Nanobody swaps against a DUF882 domain-containing protein

The target is a DUF882 domain-containing protein from Hyphomicrobiales: MAVIFTVSVPVLARADSAIEQVSFQPQVKGLRCLKAETVAMIRELVEKIGPIQITSTCGGRHARNSQHYKGKAIDFRPLATTPRKAAAVAKTLDAVGGVGSYSNGLVHVDVGDRQLAWYGIKRSNRRFAYNTRGR

The starting nanobody, numbered sequentially rather than by an antibody scheme: EVQLLESGGGLVQPGGSLRLSCAASGRTSSIHRMAWFRQAPGKERELVSEITLNGATDYADSVKGRFTISRDNSKNTLYLQMNSLKPEDTAVYYCNAISISGPLSDDYWGQGTLVTVSS

Folding the sequences together gives this model.
Amino acid sequence: MAVIFTVSVPVLARADSAIEQVSFQPQVKGLRCLKAETVAMIRELVEKIGPIQITSTCGGRHARNSQHYKGKAIDFRPLATTPRKAAAVAKTLDAVGGVGSYSNGLVHVDVGDRQLAWYGIKRSNRRFAYNTRGR
Amino acid sequence: EVQLLESGGGLVQPGGSLRLSCAASGRTSSIHRMAWFRQAPGKERELVSEITLNGATDYADSVKGRFTISRDNSKNTLYLQMNSLKPEDTAVYYCNAISISGPLSDDYWGQGTLVTVSS
């Protein structure tokens, strides 16, 4: 049985609408819980790195005082570039505080007050849930 | 609505090679990213390599220079060429695809194919 890959033209026609470049895993309820500054940061991010899949906004289990609970963070997978390149670009954005990347390909970005960067080997690690540091 | 089927796993000696395949079927036109993940016993699933619609690739540091991801769009098939295999590469390898439909994006996973590198 032959399977034909049909590669659609990338959504270049929608490149000017940053919100249309954002998609969500089914458990994510969209952007409504996020603060306006977080949404503005996401718009700037996707303008630079292209489409993303958001895997977490305000819900789920995170460290105490997590920026996620404050509506100031997302976890995402970049769709048009690599996690390493996406994290590097995120660090250049004035609004961005914390940037984390993980061995499972997720990237965390927030608009918190502290500029931090880290690499995690696994997200379910209890130590990781308490700390933001490069490892 | 997207089905992924891996093949090509097996038992191989250190230094050997394998080529994994992942055949995609169903609504494949909505696929925006494909990847290989692996999970060794007792470890978290980790990203091994990925390829975007535009052909950009990335690799875990542990496999750079030894593994090559590629995609044959005419056959809806993702490949992973694995060379210079090491016992540490022993794992179940999973094909992953991200499909976008409007505001939703879904992850699809294959059943996995076992690679055993035995010294």

All structures and binding outcomes here are computed predictions, and none has been measured.

Trial 1 makes the swap A56I in CDR2, and predicted affinity decreases sharply. The alanine only grazes target A80, and with isoleucine the nanobody cannot be placed reliably. The branched side chain may crowd this edge, though so light a contact hardly explains the size of the loss. The starting design remains the current lead.

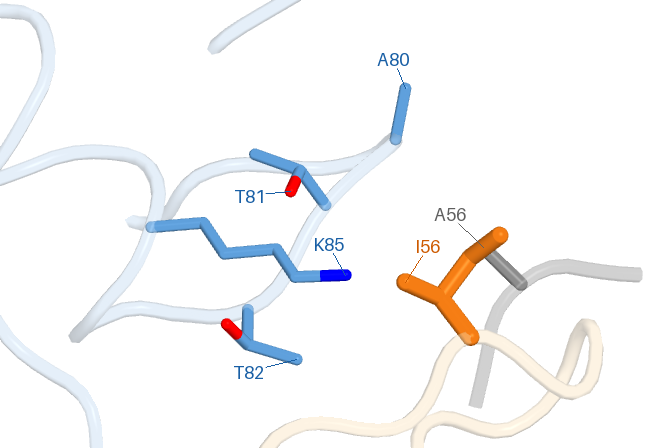
A56I near target A80, T81 and T82, with the old side chain gray, the new one orange and target residues blue. Throughout, dashed lines are the polar contacts of just the one model drawn; only those that persist from model to model count as bonds in the text.

Trial 2, S105T in CDR3, ranks far worse. The serine hydrogen-bonds to target S23 and Q53, rests against Q53, and pairs its backbone with that of target F24. Threonine keeps the hydroxyl, yet yields no trustworthy complex, which suggests that this polar spot has no room for even an extra methyl group.

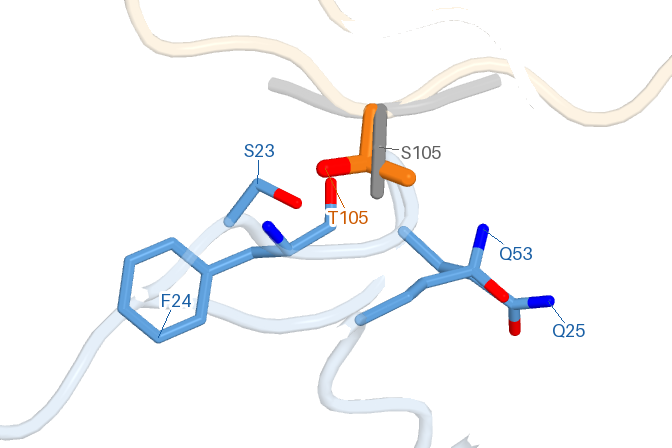
S105T overlaid on the earlier pose, with target S23, F24, Q25 and Q53.

With P103R in CDR3, trial 3, predicted affinity increases. Proline contributes a backbone hydrogen bond with target F24. Arginine preserves it and adds a hydrogen bond to the backbone of target V22. The likely benefit is a long, flexible donor that can reach an exposed carbonyl on the target strand. This variant becomes the current lead.

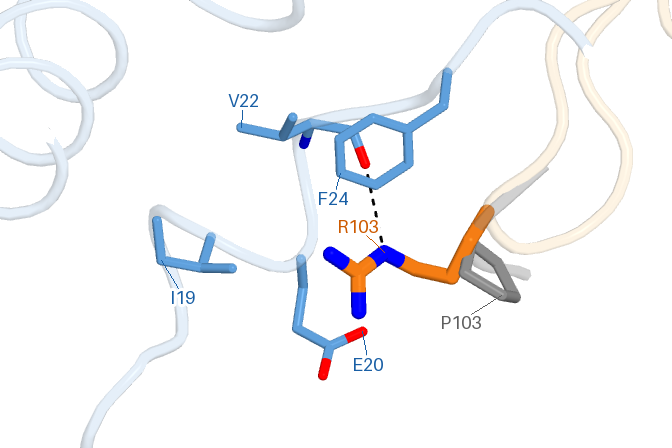
P103R beside target I19, E20, V22 and F24.

Trial 4 tries D107N in CDR3, which is expected to be a much weaker binder. In the current lead, the aspartate hydrogen-bonds to target Q25 and Q53. Asparagine is nearly the same size, but leaves the binding mode uncertain. It removes the charge and turns an acceptor oxygen into a donor group, so the glutamine amides probably pair better with a carboxylate.

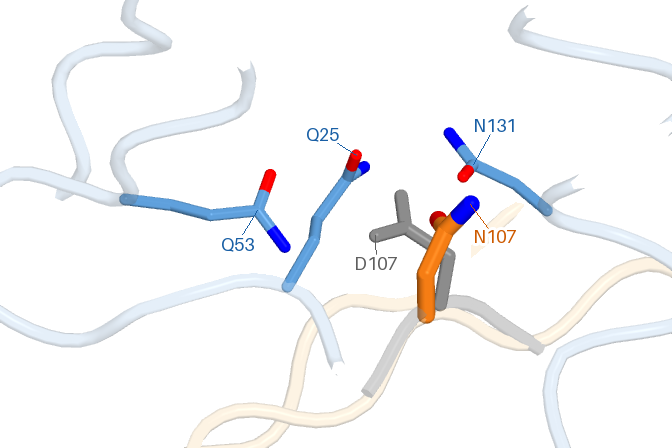
D107N overlaid on the earlier pose, with target Q25 and Q53.

Trial 5 is T52M in CDR2, and it ranks far worse. Threonine sits against target A80, whereas methionine lies against target T81, T82 and P83 with the nanobody docked differently. The longer side chain may not fit beside this loop in the original arrangement, so its new contacts should not be read as a gain.

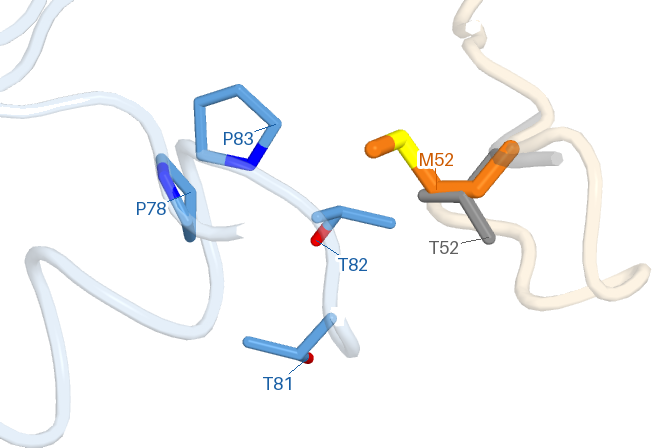
T52M with target T81, T82 and P83, the old binder overlaid on the new pose.

In trial 6, S105R, predicted affinity decreases steeply. The serine is tied closely to target S23, F24 and Q53, and the arginine variant finds no convincing placement. Arginine has plenty of hydrogen-bond donors, but they sit at the end of a long chain, probably too far out for partners this near the binder's backbone.

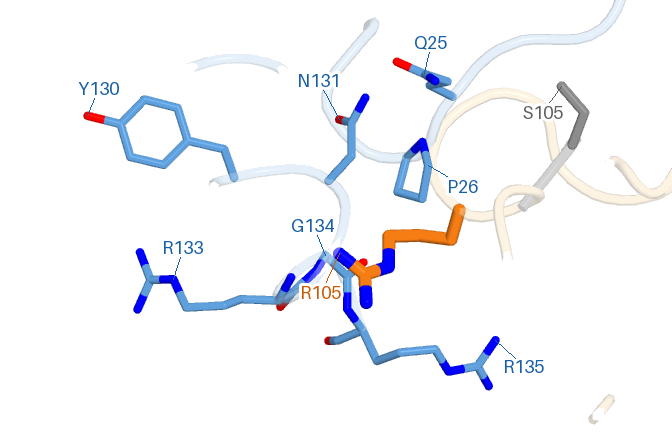
S105R overlaid on the earlier pose, near target Q25, P26, Y130 and N131.

Trial 7 combines S105R+D107Q and also ranks far worse. The nanobody adopts another pose, and both positions give up their hydrogen bonds to target Q53. Binder R105 now lies against target L106 and R77, bringing positive charges together, while binder Q107 bonds to target S103 and the backbone of target N104, K122 and S124. These new partners apparently do not make up for the original network.

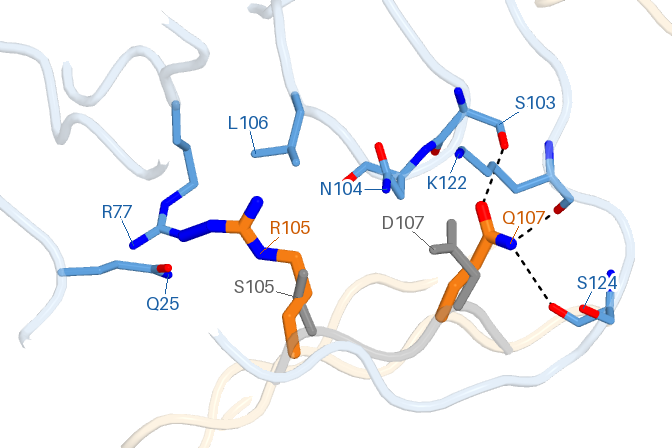
S105R+D107Q with target R77, S103, N104 and K122, the old binder overlaid on the new pose.

Trial 8, R103K+S105A, is expected to be a far weaker binder, and the model cannot settle on a complex. Lysine keeps the charge but lacks the guanidinium group that reaches the backbone of target V22. Alanine removes the hydroxyl that serves target S23 and Q53. Either loss could matter, and this pairing cannot separate them.

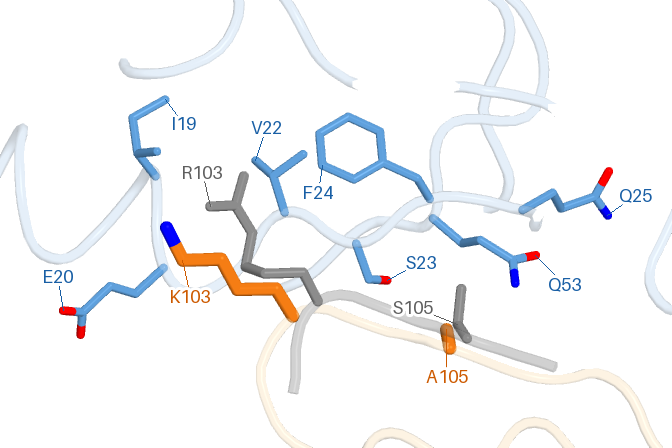
R103K+S105A with target V22, S23, F24 and Q53.

For trial 9, L104W in CDR3, the result is a large decrease in predicted affinity. Leucine leans on target P26, while tryptophan gives no dependable pose. Binder residues 103 and 105 both make backbone bonds to target F24, so a big, rigid ring between them could disturb that pairing.

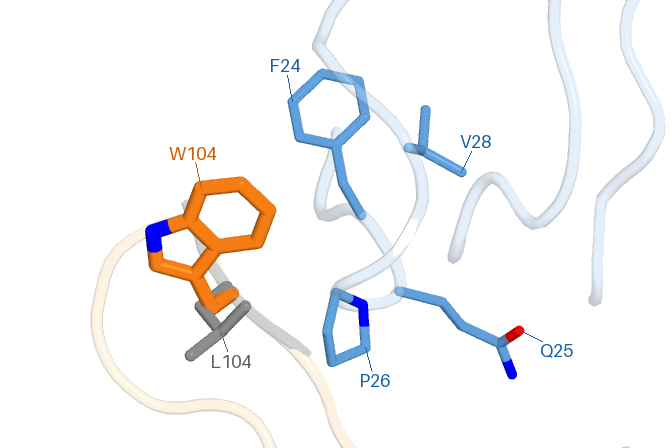
L104W beside target F24, Q25, P26 and V28.

Trial 10 makes the swap R103W and ranks worse. Tryptophan retains the backbone pairing with target F24 and lays its ring against target I19 and F24, but the hydrogen bond to target V22 is gone. Proline lacks that bond too, which supports the idea that reaching the target backbone is worth more here than hydrophobic coverage.

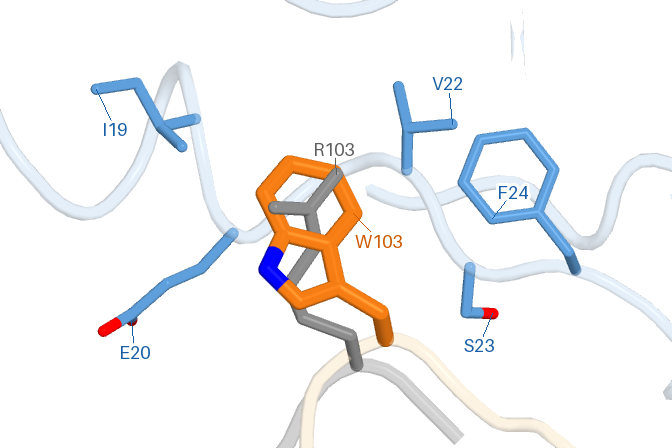
R103W beside target I19, V22 and F24.

Trial 11 pairs R103K+D107N, and predicted affinity decreases greatly. The swaps alter the side chains that bond to target V22, Q25 and Q53, and no reliable pose emerges. D107N alone is enough for such a drop in trial 4, so this says little about whether lysine is tolerated at binder position 103.

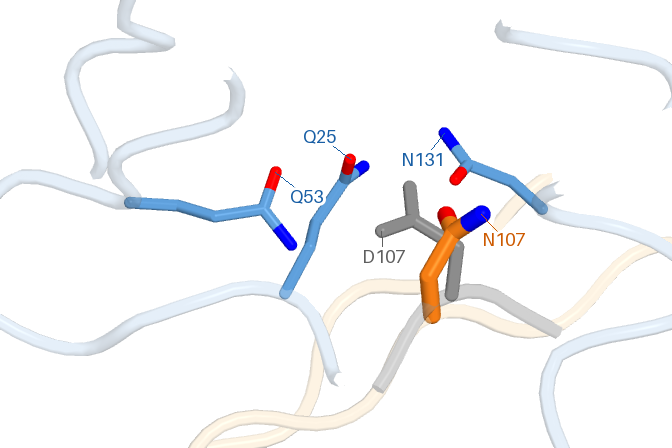
The D107N swap overlaid on the earlier pose, near target Q25, Q53 and N131.

Trial 12, I100F+R103I in CDR3, ranks far worse, with the docking left unresolved. Binder I100 rests on target L79, where a phenyl ring may be too bulky. Isoleucine at binder position 103 has no side-chain donor for target V22. Both explanations are plausible, but neither swap is tested alone.

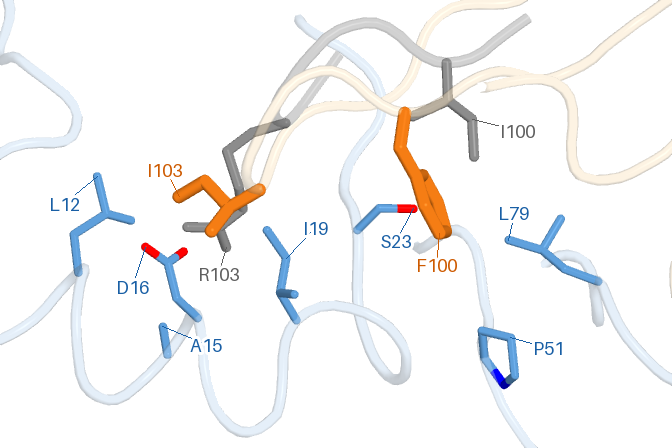
I100F+R103I with target I19, S23 and L79.

A much weaker binder is expected from S105W in trial 13. The largest side chain replaces a small hydroxyl-bearing one nestled against target S23 and Q53, and the complex is no longer well defined. Taken with threonine and arginine, this points to a tight size limit.

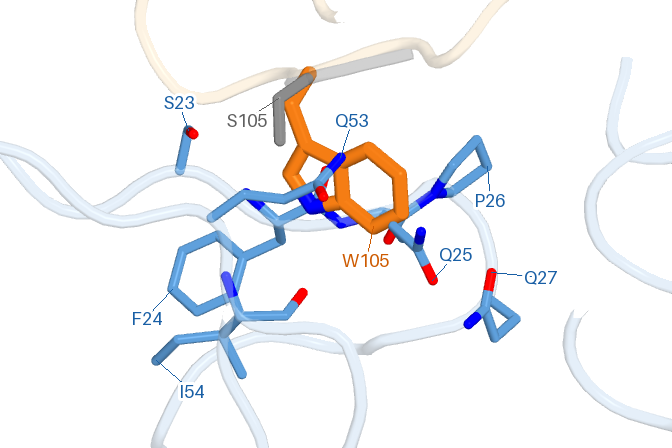
S105W overlaid on the earlier pose, with target S23, F24, Q25 and Q53.

Trial 14 is R33G+S105L, which ranks far worse and has no credible pose. In the current lead, R33 of CDR1 hydrogen-bonds to the backbone of target P78 and T81 and touches target L79. Glycine has no side chain to do this, and leucine cannot supply the serine's hydroxyl to target S23 and Q53. Given how sensitive binder position 105 is, the cost of R33G remains unknown.

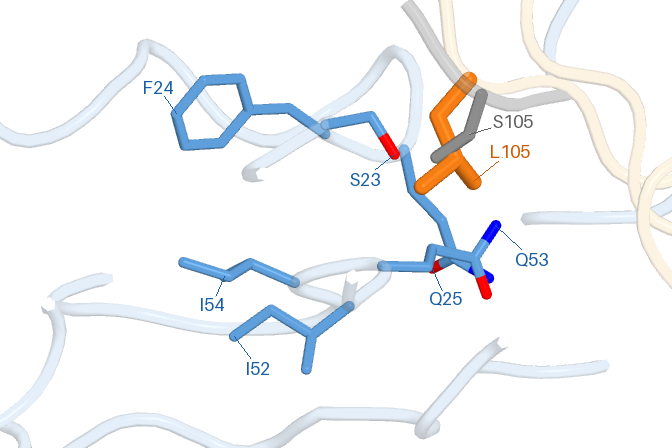
S105L overlaid on the earlier pose, with target S23, F24 and Q53.

In trial 15, I100V, predicted affinity increases. Isoleucine presses on target L79, while the shorter valine only brushes L79 and target S23. Elsewhere, binder E44 gains a salt bridge with target R123, and binder L53 and N54 gain hydrogen bonds to the backbone of target L79 and A80, respectively. Binder R33 loses its bonds to target P78 and T81. Trimming a carbon may let the whole nanobody seat more comfortably. The current lead now carries I100V+P103R.

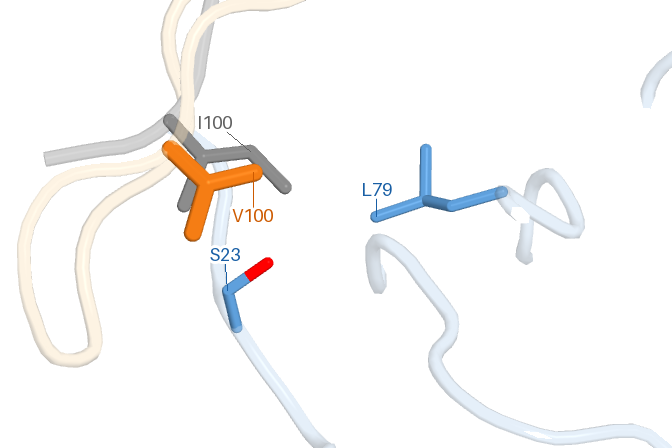
I100V with target S23 and L79.

Trial 16 tries A56I+L104R and ranks better, becoming the current lead. Binder A56 has no consistent contact beforehand, and isoleucine just skims target A80 and T82. Arginine lies against target P26 as leucine does, presumably using its aliphatic stem. The pose shifts, dropping the recently gained bonds from binder L53 and N54 and a backbone bond from binder S105 to target Q53. These contacts do not explain the improvement, and neither swap can take the credit alone. Since A56I fares badly in trial 1, its effect seems to depend on the surrounding sequence.

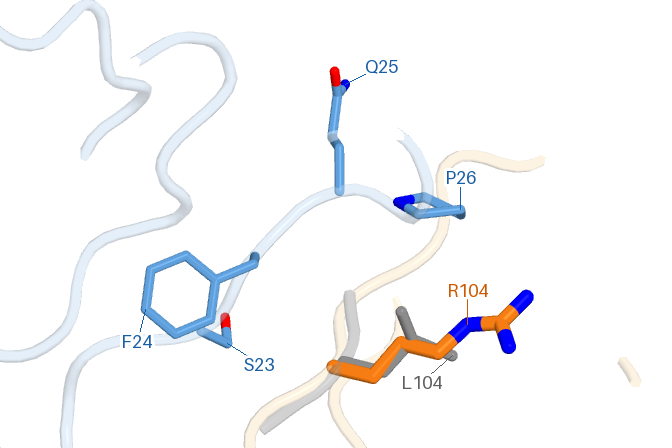
L104R beside target S23, F24, Q25 and P26.

Trial 17, I98F+D106S in CDR3, is expected to be a far weaker binder. Binder I98 fits among target Q53, R77 and L79, whereas binder D106 makes only glancing contact with target P26 and Q53. The variant cannot be docked with any certainty. Crowding by phenylalanine is a reasonable suspect, but losing the aspartate could also change the loop's shape.

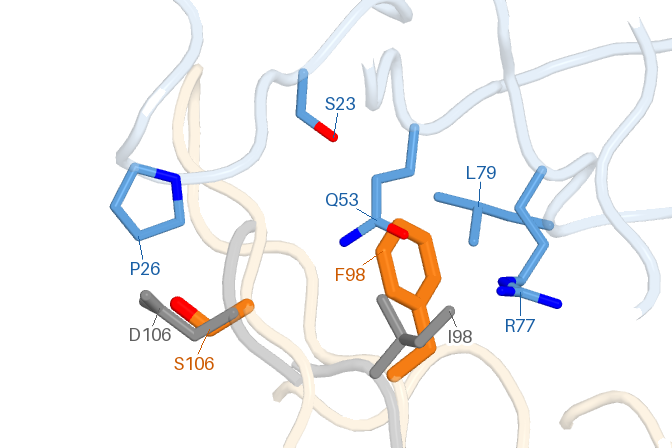
I98F+D106S overlaid on the earlier pose, with target P26, Q53, R77 and L79.

With I98S+R104L in trial 18, predicted affinity decreases sharply and the nanobody docks another way. Binder residue 98 leaves target Q53, R77 and L79 to bond with the backbone of target N104, and binder residue 104 loses target P26 without finding a steady partner. Earlier leads accommodate that leucine, so the missing hydrophobic bulk at position 98 is the likelier cause, although it is not isolated.

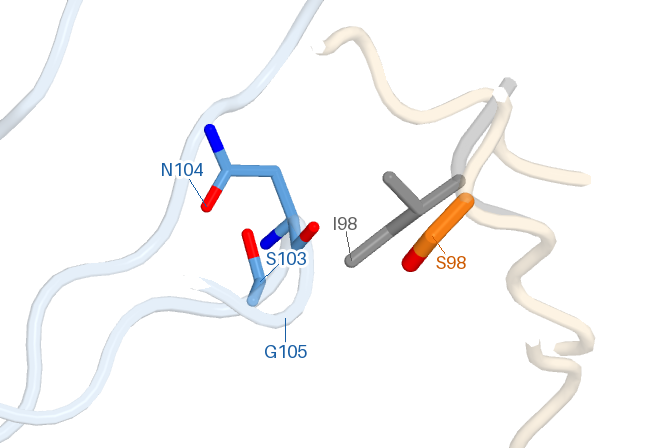
I98S with target S103, N104 and G105, the old binder overlaid on the new pose.

The best design overall is the one from trial 16, carrying A56I+I100V+P103R+L104R. It ranks far better than the start, and its interface is predicted with confidence.

Its sequence is: EVQLLESGGGLVQPGGSLRLSCAASGRTSSIHRMAWFRQAPGKERELVSEITLNGITDYADSVKGRFTISRDNSKNTLYLQMNSLKPEDTAVYYCNAISVSGRRSDDYWGQGTLVTVSS

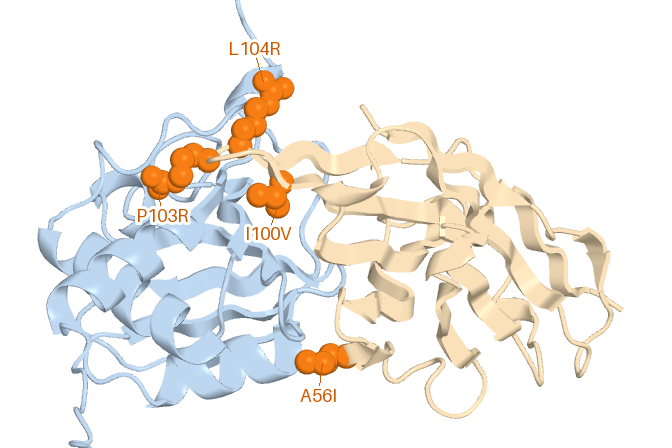
The final complex, with the target pale blue, the binder pale orange and side chains that differ from the start as orange spheres.

The predictions favor a CDR3 that pairs its backbone with target F24 and places specific polar groups around it. That means serine at binder position 105 for target S23 and Q53, aspartate at 107 for target Q25 and Q53, and arginine at 103 to reach the backbone of target I19 and V22. Nearby, they favor moderate bulk: isoleucine at binder position 98 against target Q53, R77 and L79, valine at 100, and arginine or leucine at 104 over target P26.

The rest of the modelled interface is less thoroughly probed. Binder R33 and a compact T52 cover target R77, L79 and A80. Framework residues F37 and L47 meet target S103 to G105, and the binder's acidic D58 and D61 form salt bridges with target R84.

The predictions argue against enlarging binder S105, neutralizing D107, or putting methionine at 52 or tryptophan at 103 or 104. Phenylalanine at 98 or 100 and serine at 98 also look unfavorable, though that evidence comes only from paired swaps.